# An antibody Fv against a DUF3489 protein

The binder covered two neighbouring helices of the target, a basic loop between them and part of the C-terminal tail. The target was the DUF3489 domain-containing protein of Terricaulis silvestris, and the sequence used may be a single domain of it.

Target sequence: MAKQTAKQRKTPPKSPSSKLDQIVTALRARKGATIGQLVTLTGWQAHSVRGAMSGALKKQRGFTITSTKSGSERVYKIEGAR

Starting Fv: VH: QVQLQESGPGLVKPSETLSLTCTVSGGSISSSTYYWGWIRQPPGKGLEWIGSIFHGVLTDYNPSLKSRVTISVDTSKNQFSLKMNSMTAADTAVYYCARLDQVDDDSGPYPYSEVIDYWGQGTLVTVSS VL: QSALTQPPSVSGAPGQRVAISCTGSSANNLGGEYVHWYQQLPRTAPKLLIYGNSNRPSGVPDRFSGSQSGTSASLVITGLQPEDEADYFCQSYDDSLDALVFGTGTKVTVL

This is the structural model for those sequences.
Amino acid sequence: MAKQTAKQRKTPPKSPSSKLDQIVTALRARKGATIGQLVTLTGWQAHSVRGAMSGALKKQRGFTITSTKSGSERVYKIEGAR
Amino acid sequence: QVQLQESGPGLVKPSETLSLTCTVSGGSISSSTYYWGWIRQPPGKGLEWIGSIFHGVLTDYNPSLKSRVTISVDTSKNQFSLKMNSMTAADTAVYYCARLDQVDDDSGPYPYSEVIDYWGQGTLVTVSS
Amino acid sequence: QSALTQPPSVSGAPGQRVAISCTGSSANNLGGEYVHWYQQLPRTAPKLLIYGNSNRPSGVPDRFSGSQSGTSASLVITGLQPEDEADYFCQSYDDSLDALVFGTGTKVTVL
Repeated sequence: MAKQTAKQRKTPPKSPSSKLDQIVTALRARKGATIGQLVTLTGWQAHSVRGAMSGALKKQRGFTITSTKSGSERVYKIEGAR
Repeated sequence: QVQLQESGPGLVKPSETLSLTCTVSGGSISSSTYYWGWIRQPPGKGLEWIGSIFHGVLTDYNPSLKSRVTISVDTSKNQFSLKMNSMTAADTAVYYCARLDQVDDDSGPYPYSEVIDYWGQGTLVTVSS
Repeated sequence: QSALTQPPSVSGAPGQRVAISCTGSSANNLGGEYVHWYQQLPRTAPKLLIYGNSNRPSGVPDRFSGSQSGTSASLVITGLQPEDEADYFCQSYDDSLDALVFGTGTKVTVL
């Protein structure tokens, strides 16, 4: 049934974008997130989480991601609109 | 349209553990963008944020309460829960469950902020002394 | 632990304008933090009224407006109606408390 003209319809994307949205939401929180927390959140391996942060979030979506060391762990955050 | 409904006992004895559940309808507790939280209001007084949970995994607790509080989810029932240990008369309050969203303002360098866009009806919990 | 101070009460006649301030207990109150406002009608749950300093959710009348200067926030109700009689709370985030914080609350009375 898609009685839609090619131009009337919305952007359709899927699973990878919902996992990226989870990472964005977690990194926007004041508490931020560690890689381990993002691995648990998404079910991805650590290298995939890191790749998403450098590629999809930093390069494609334009987020500024900072990190600080807290004890033995590094906490990542998205800064506001910069 | 999202609706939130609290359930649990209205009376708790001092030193016991409060257990409340929030049932979510019209939306999924497994959201990729919303947090799920608890707020309380002592009778005739102001509001206090207790804590929040994201996607069943990431918790954030008010530091003044965190030693006594656990928030968890049951995705099969589309519910999230509050447990609060060591209740006292000072914990008598209306307890609300809530959905939290992040404010995004591209025009400023401000940190993102959480706002409560849906509140449950609230349930009074009395701690008898 | 309210970190945000509001006047305990304000009042006005129907059709008048009332304003509610929201200020923090620290020297740099609300600078760089968004403020949200909630309306709590008698014996009901709060409901979102204003978010991100000045944005109205769908269904909130335009007689409600919010603003923020660098040190405080304000909620303004114009054309005051009897149904506006309620408690109003601001909410923000306090970095020193590591917590979401609410204002002390303001009762609006319609005369």

Binding was never measured; all structures and outcomes here were computed predictions. A script chose the substitutions, and each candidate was built on, and compared with, the current lead. Binder residues are marked VH or VL and numbered sequentially along each chain, and unmarked residues belong to the target.

## VH loops on the target's helices

The first candidate was VH Q102S/Y112Q. VH Q102 had hydrogen-bonded to the T25 backbone and lain against T25 and R28, while VH Y112 had touched R28 and G80 and bonded to R30 through its own backbone. This variant was predicted to be a weaker binder than the starting design, which remained the lead. VH S102 made no steady contact, whereas VH Q112 still reached R28, A29 and R30. Serine was probably too short to reach the helix, though the lost aromatic ring may also have mattered.

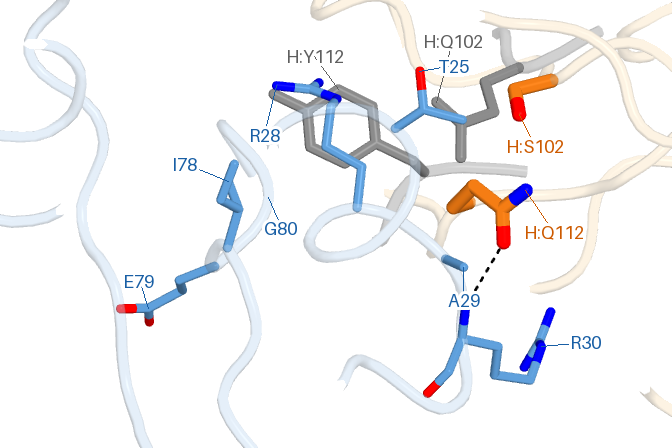
VH Q102S/Y112Q near T25, R28, R30 and G80, with old side chains in gray, new ones in orange and target residues in blue. In every panel, a dashed line is a polar contact in that particular model; the discussion ignores those that don't recur across predictions.

VH V57N/D60Q changed a CDR-H2 valine that rested on T40 and L41 and an aspartate that touched K31. With this pair, computed binding came out much weaker than for the current lead. The model could not place the variant reliably, so there were no new contacts to read. A polar amide may have suited the leucine poorly, but the two effects could not be separated.

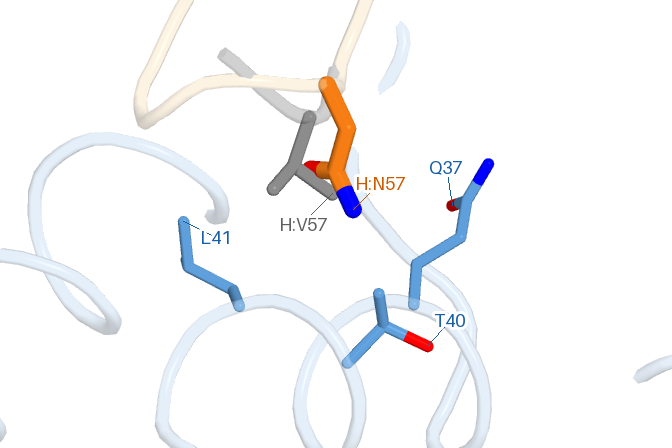
VH V57N laid onto the earlier design's pose, beside Q37, T40 and L41.

VH F54Y added a hydroxyl to a ring that sat against Q22, T25 and L41, spanning both helices. Per the model, it probably lowered affinity by a wide margin. No dependable complex emerged. The site may have offered neither room nor a hydrogen-bond partner for the hydroxyl.

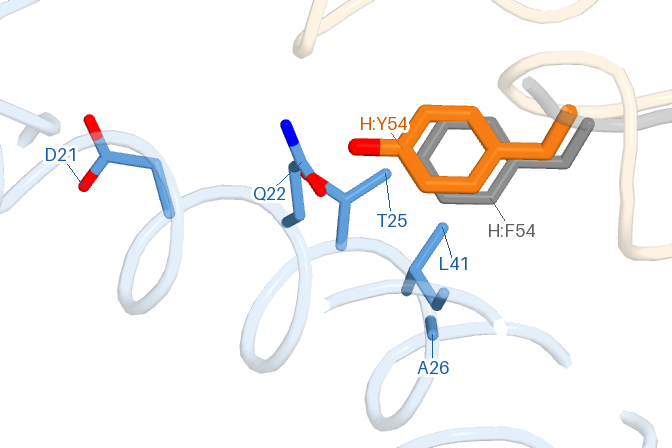
VH F54Y among D21, Q22, T25, A26 and L41.

VH V57T swapped a methyl for a hydroxyl in the side chain facing T40 and L41. With it applied, predicted binding was greatly reduced, and the binder's placement became uncertain. Since threonine has nearly the shape of valine, this suggested a need for a nonpolar surface here, in keeping with the asparagine candidate.

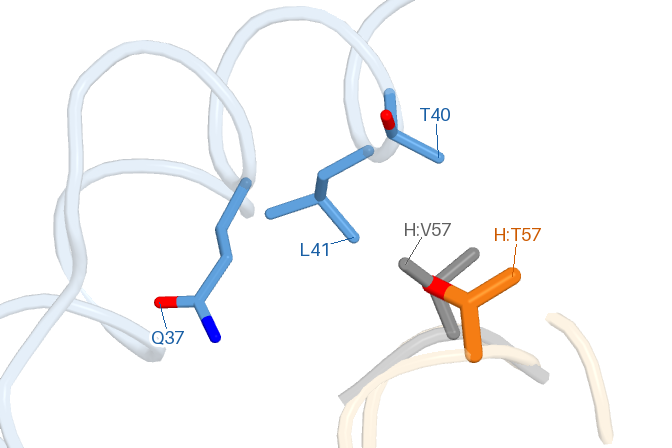
VH V57T superposed on the earlier pose, with Q37, T40 and L41.

VH H55D/D104H replaced a histidine that hydrogen-bonded to Q22 and touched L41, along with an aspartate that formed a salt bridge with R28. The modelled association seemed to deteriorate sharply, leaving no trustworthy structure. The shorter VH D55 may have covered less of the helices, and VH H104 lacked the negative charge to pair with arginine. Either could have been responsible.

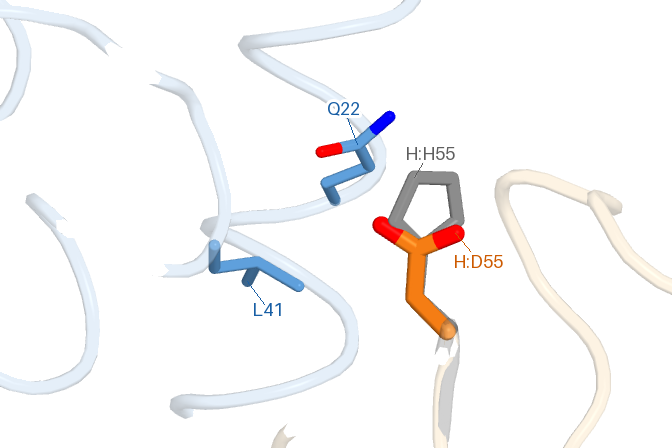
VH H55D placed on the earlier pose, next to Q22 and L41.

## The basic loop and its surroundings

VH D60Y/V115I altered the aspartate next to K31 and a CDR-H3 valine with no steady target contact. The pair was a predicted gain for binding and became the current lead. The binder shifted, VH Y60 settled against A29, and VL D98 formed a salt bridge with K31, while VH I115 stayed out of contact. The ring plausibly gave the alanine a broad nonpolar partner, although an indirect contribution from the isoleucine could not be excluded.

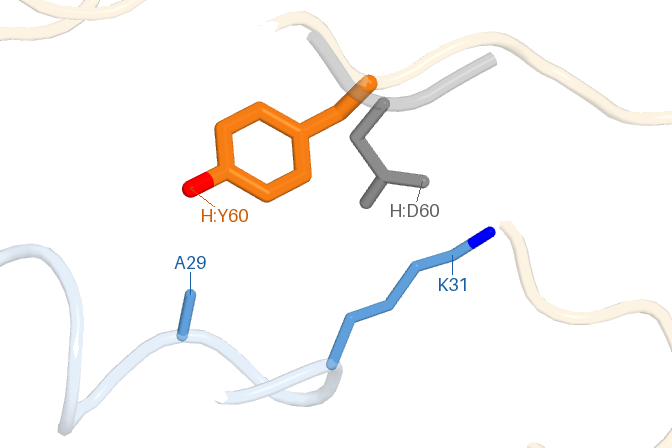
VH D60Y beside A29 and K31.

The next candidate combined VH Y112S with VL E33Q. The tyrosine had contacted R28, R30 and G80, and the glutamate had formed a salt bridge with R30. This variant was modelled as a far weaker binder than the current lead. In an altered pose, VH S112 hydrogen-bonded to the R28 backbone and VL Q33 to R30. These bonds were probably poor compensation for an aromatic surface and a charge pair.

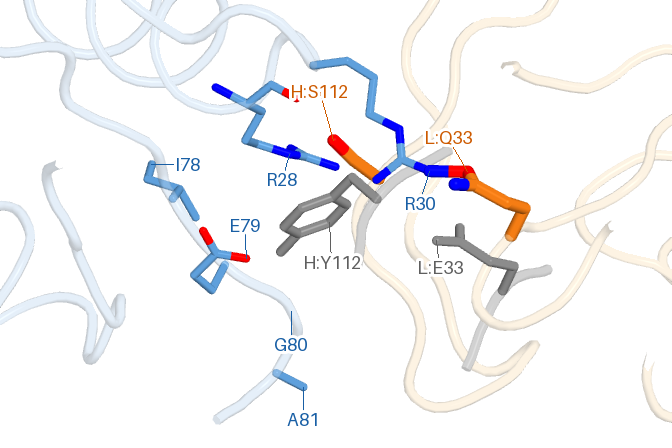
VH Y112S and VL E33Q with R28, R30 and the stretch from I78 to A81.

VH F54L put an aliphatic side chain in place of the ring on Q22, T25 and L41. Predicted binding came out much weaker than for the current lead, with no well-defined complex. Hydrophobicity alone was apparently insufficient: together with the tyrosine result, this pointed to a close fit around phenylalanine.

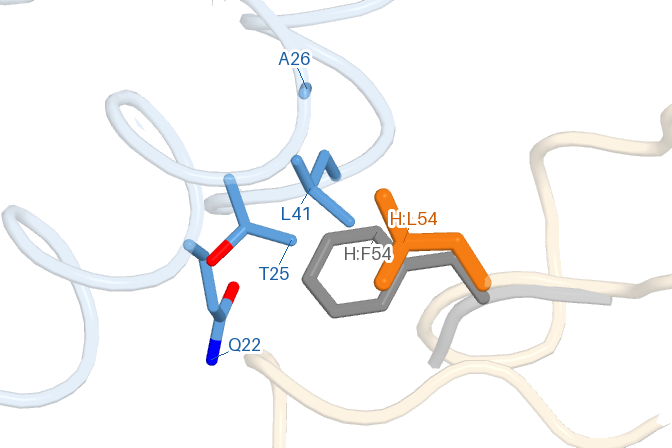
VH F54L laid onto the earlier pose, among Q22, T25, A26 and L41.

## CDR-H3 and CDR-H1, from tail to helix

VH P111S/S113F changed both neighbours of VH Y112. The proline had touched R30, and the serine had made no steady contact. Per the model, the pair probably boosted affinity, and it was carried forward in the lead. Both new residues only grazed the tail, but the pose moved. VH Y112 exchanged its bond to R30 for hydrogen bonds to the backbones of R28 and I78, and VH Y60 reached K31. The benefit may have come from reseating the loop, and neither substitution could be credited alone.

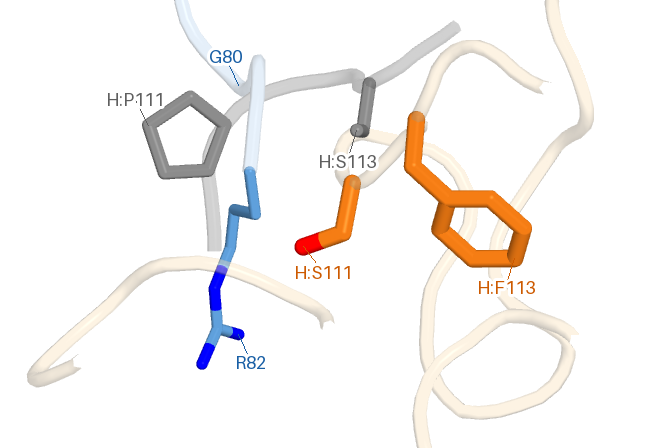
VH P111S/S113F near G80 and R82, with the old binder laid onto the new pose.

VH Y35H shortened a CDR-H1 residue that by then lay against T25 and A29 and hydrogen-bonded to the T25 backbone. With it applied, binding was predicted to be enhanced, and this candidate became the current lead. VH H35 kept only the packing against T25. As the binder shifted, VH W49 met K31, VH F54 met A26 and VH F113 closed on R82, while VH L58 left A26 and VL Y34 lost a backbone bond with R82. The smaller ring may have allowed a better overall fit, since its own contacts did not explain the gain.

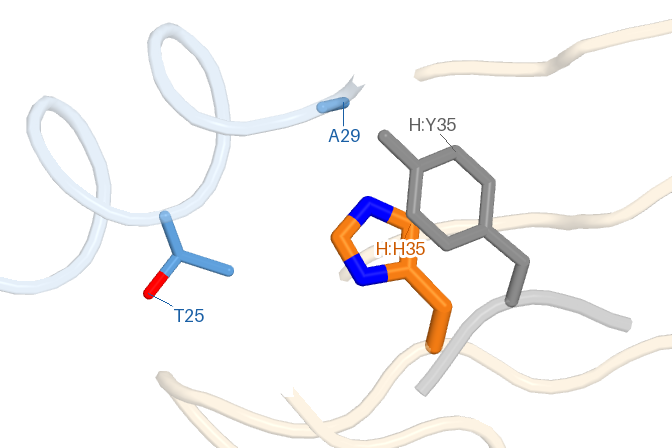
VH Y35H next to T25 and A29.

## VL and VH around R30, T25 and R82

VL E33D/Y51R shortened the glutamate paired with R30 and replaced a framework tyrosine that had no steady contact. In the prediction, association seemed to deteriorate severely, and the binder found no reliable position. Aspartate may have fallen short of R30, or the added arginine may have been unwelcome near so basic a target.

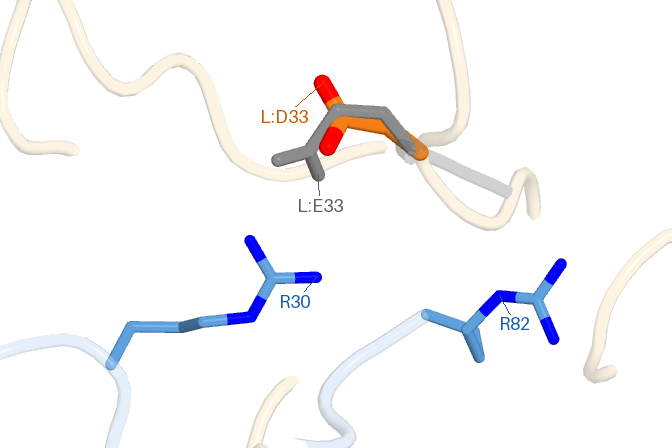
VL E33D superposed on the earlier pose, with R30 and R82.

VH F54Y/D101S changed the phenylalanine on Q22, T25, A26 and L41, plus an aspartate that only brushed R9. The pair was a large computed loss for binding. In a shifted pose, VH Y54 retained only T25 and L41, VH V57 parted from L41, and the salt bridge between VH D104 and R28 disappeared. Tyrosine had already been harmful alone on the starting design, making it the likelier cause.

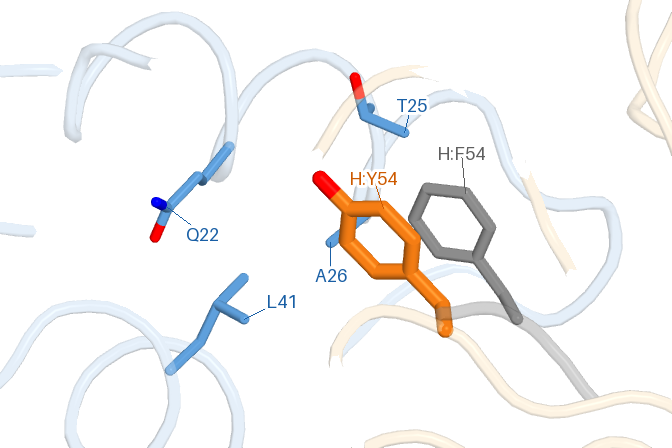
VH F54Y with Q22, T25, A26 and L41.

VL G32L/Y34R altered a CDR-L1 glycine that skimmed R82 and a tyrosine that lay against it. The variant was predicted to be a much weaker binder than the current lead. Neither new residue held a contact. The binder moved, gaining a salt bridge from VL D95 to R30 but losing contacts of VH H35 with T25, VH W49 with K31 and VH Y110 with G62. Repulsion between arginines and the loss of glycine's flexibility were both plausible causes.

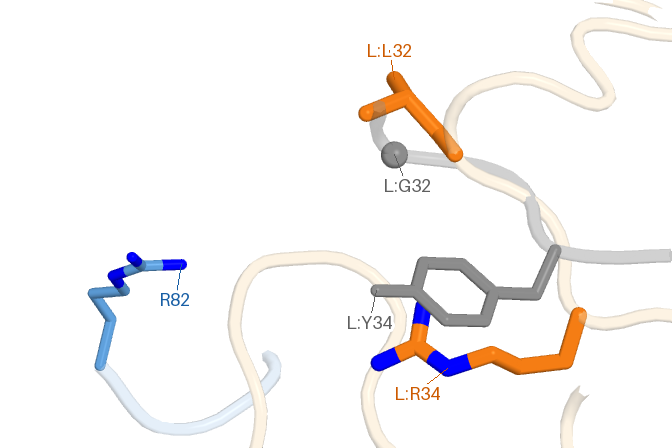
VL G32L/Y34R beside R82.

## CDR-H3 at the tail, and the interface rim

VH Y112Q replaced a residue that lay against R28, G80 and A81 and hydrogen-bonded to the backbones of R28, I78, G80 and R82, the last two through its own backbone. Modelled binding came out far weaker than for the current lead. VH Q112 kept only the R28 packing and the I78 bond, and VH H35, VH W49 and VH F113 lost contacts as the pose changed. The ring probably braced helix and tail together in a way that a flexible amide could not.

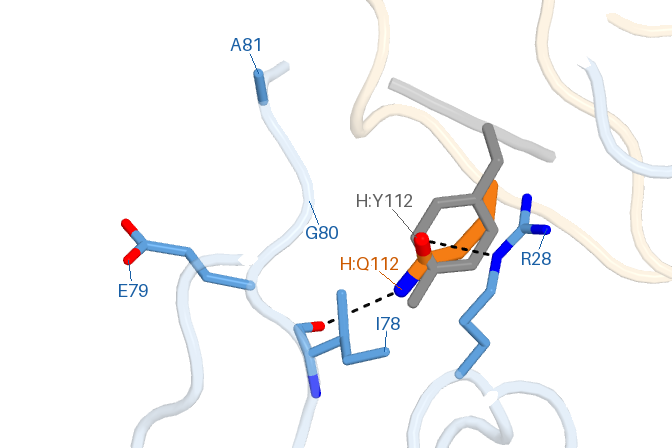
VH Y112Q with R28, I78, E79, G80 and A81.

VL S58N changed a CDR-L2 serine that had no steady target contact. Per the model, it probably did not alter affinity, and it was not kept. The asparagine was likewise unengaged, which may explain the tolerance. Elsewhere, VL D95 paired with R30, while VH W49 slipped from K31 and VH F113 from R82.

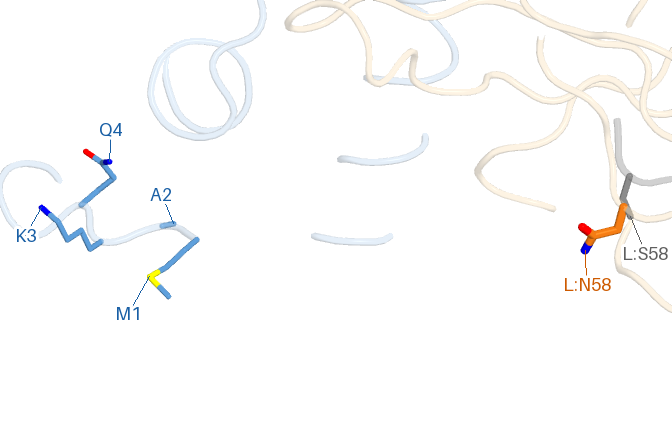
VL S58N with target residues M1, A2, K3 and Q4.

VH F113Y added a hydroxyl to the ring resting on R82. With it applied, binding was expected to be greatly reduced. VH Y113 held no steady contact, and the shifted binder lost the contact between VH H35 and T25. The hydroxyl may have disturbed the seating of the loop, though the contacts did not fully explain so large an effect.

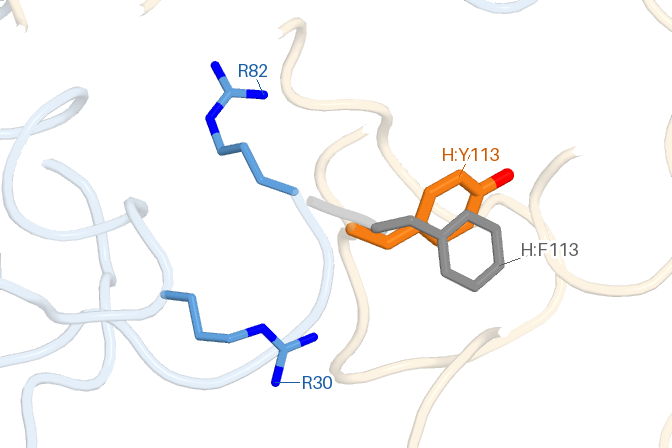
VH F113Y near R30 and R82.

VH D117T with VL Y51R changed two residues that lacked steady target contacts. The predicted association seemed to deteriorate greatly, and no credible complex remained to explain why. Both candidates carrying VL Y51R fared badly, which cast suspicion on it, but it was never tried alone. VH D117 might also have supported the base of CDR-H3.

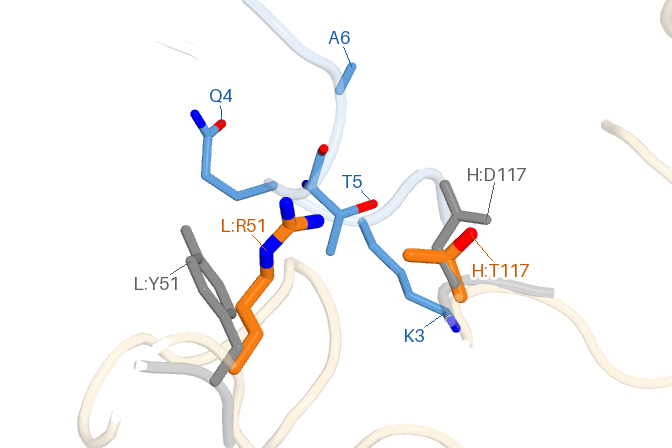
VH D117T and VL Y51R laid onto the earlier pose, with K3, Q4, T5 and A6.

## The whole interface

The best design carried VH Y35H/D60Y/P111S/S113F/V115I with VL unchanged. It was predicted to bind far better than the starting Fv, with a confidently modelled interface.

Final Fv: VH: QVQLQESGPGLVKPSETLSLTCTVSGGSISSSTYHWGWIRQPPGKGLEWIGSIFHGVLTYYNPSLKSRVTISVDTSKNQFSLKMNSMTAADTAVYYCARLDQVDDDSGPYSYFEIIDYWGQGTLVTVSS VL: QSALTQPPSVSGAPGQRVAISCTGSSANNLGGEYVHWYQQLPRTAPKLLIYGNSNRPSGVPDRFSGSQSGTSASLVITGLQPEDEADYFCQSYDDSLDALVFGTGTKVTVL

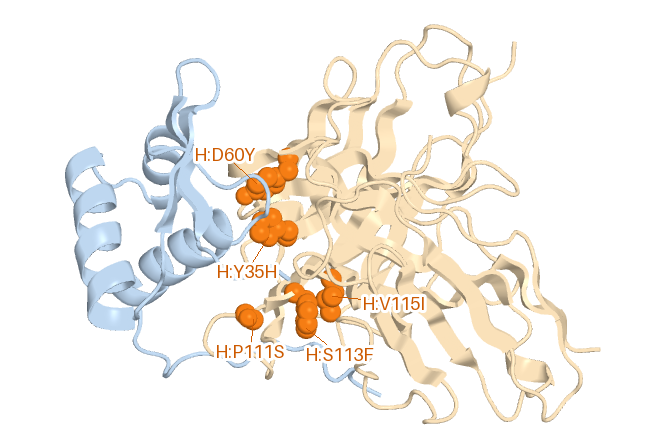
The final complex, with the target in pale blue, the binder in pale orange and side chains that differ from the start as orange spheres.

On the helices, the predictions favored closely fitting nonpolar side chains: phenylalanine at VH 54 and valine at VH 57, both against L41. Beside T25, histidine did better than tyrosine at VH 35. At the tail they favored aromatic rings, with tyrosine at VH 112 linking R28 to the C-terminal backbone and phenylalanine at VH 113 against R82.

The remaining preferences were less certain because they rested on paired substitutions or on contacts alone. They included VH Y60 over A29 and K31, VH S111 and VL Y34 at R82, and the hydrogen bonds of VH H55 and VH Q102. The target's basic residues took acidic partners: VH D104 for R28, VL E33 for R30 and VL D98 for K31.

The predictions argued against adding a hydroxyl at VH 54, 57 or 113, and against removing the ring at VH 54 or 112. More tentatively, they disfavored shortening or neutralizing the acidic partners and adding arginines to VL near this positively charged target.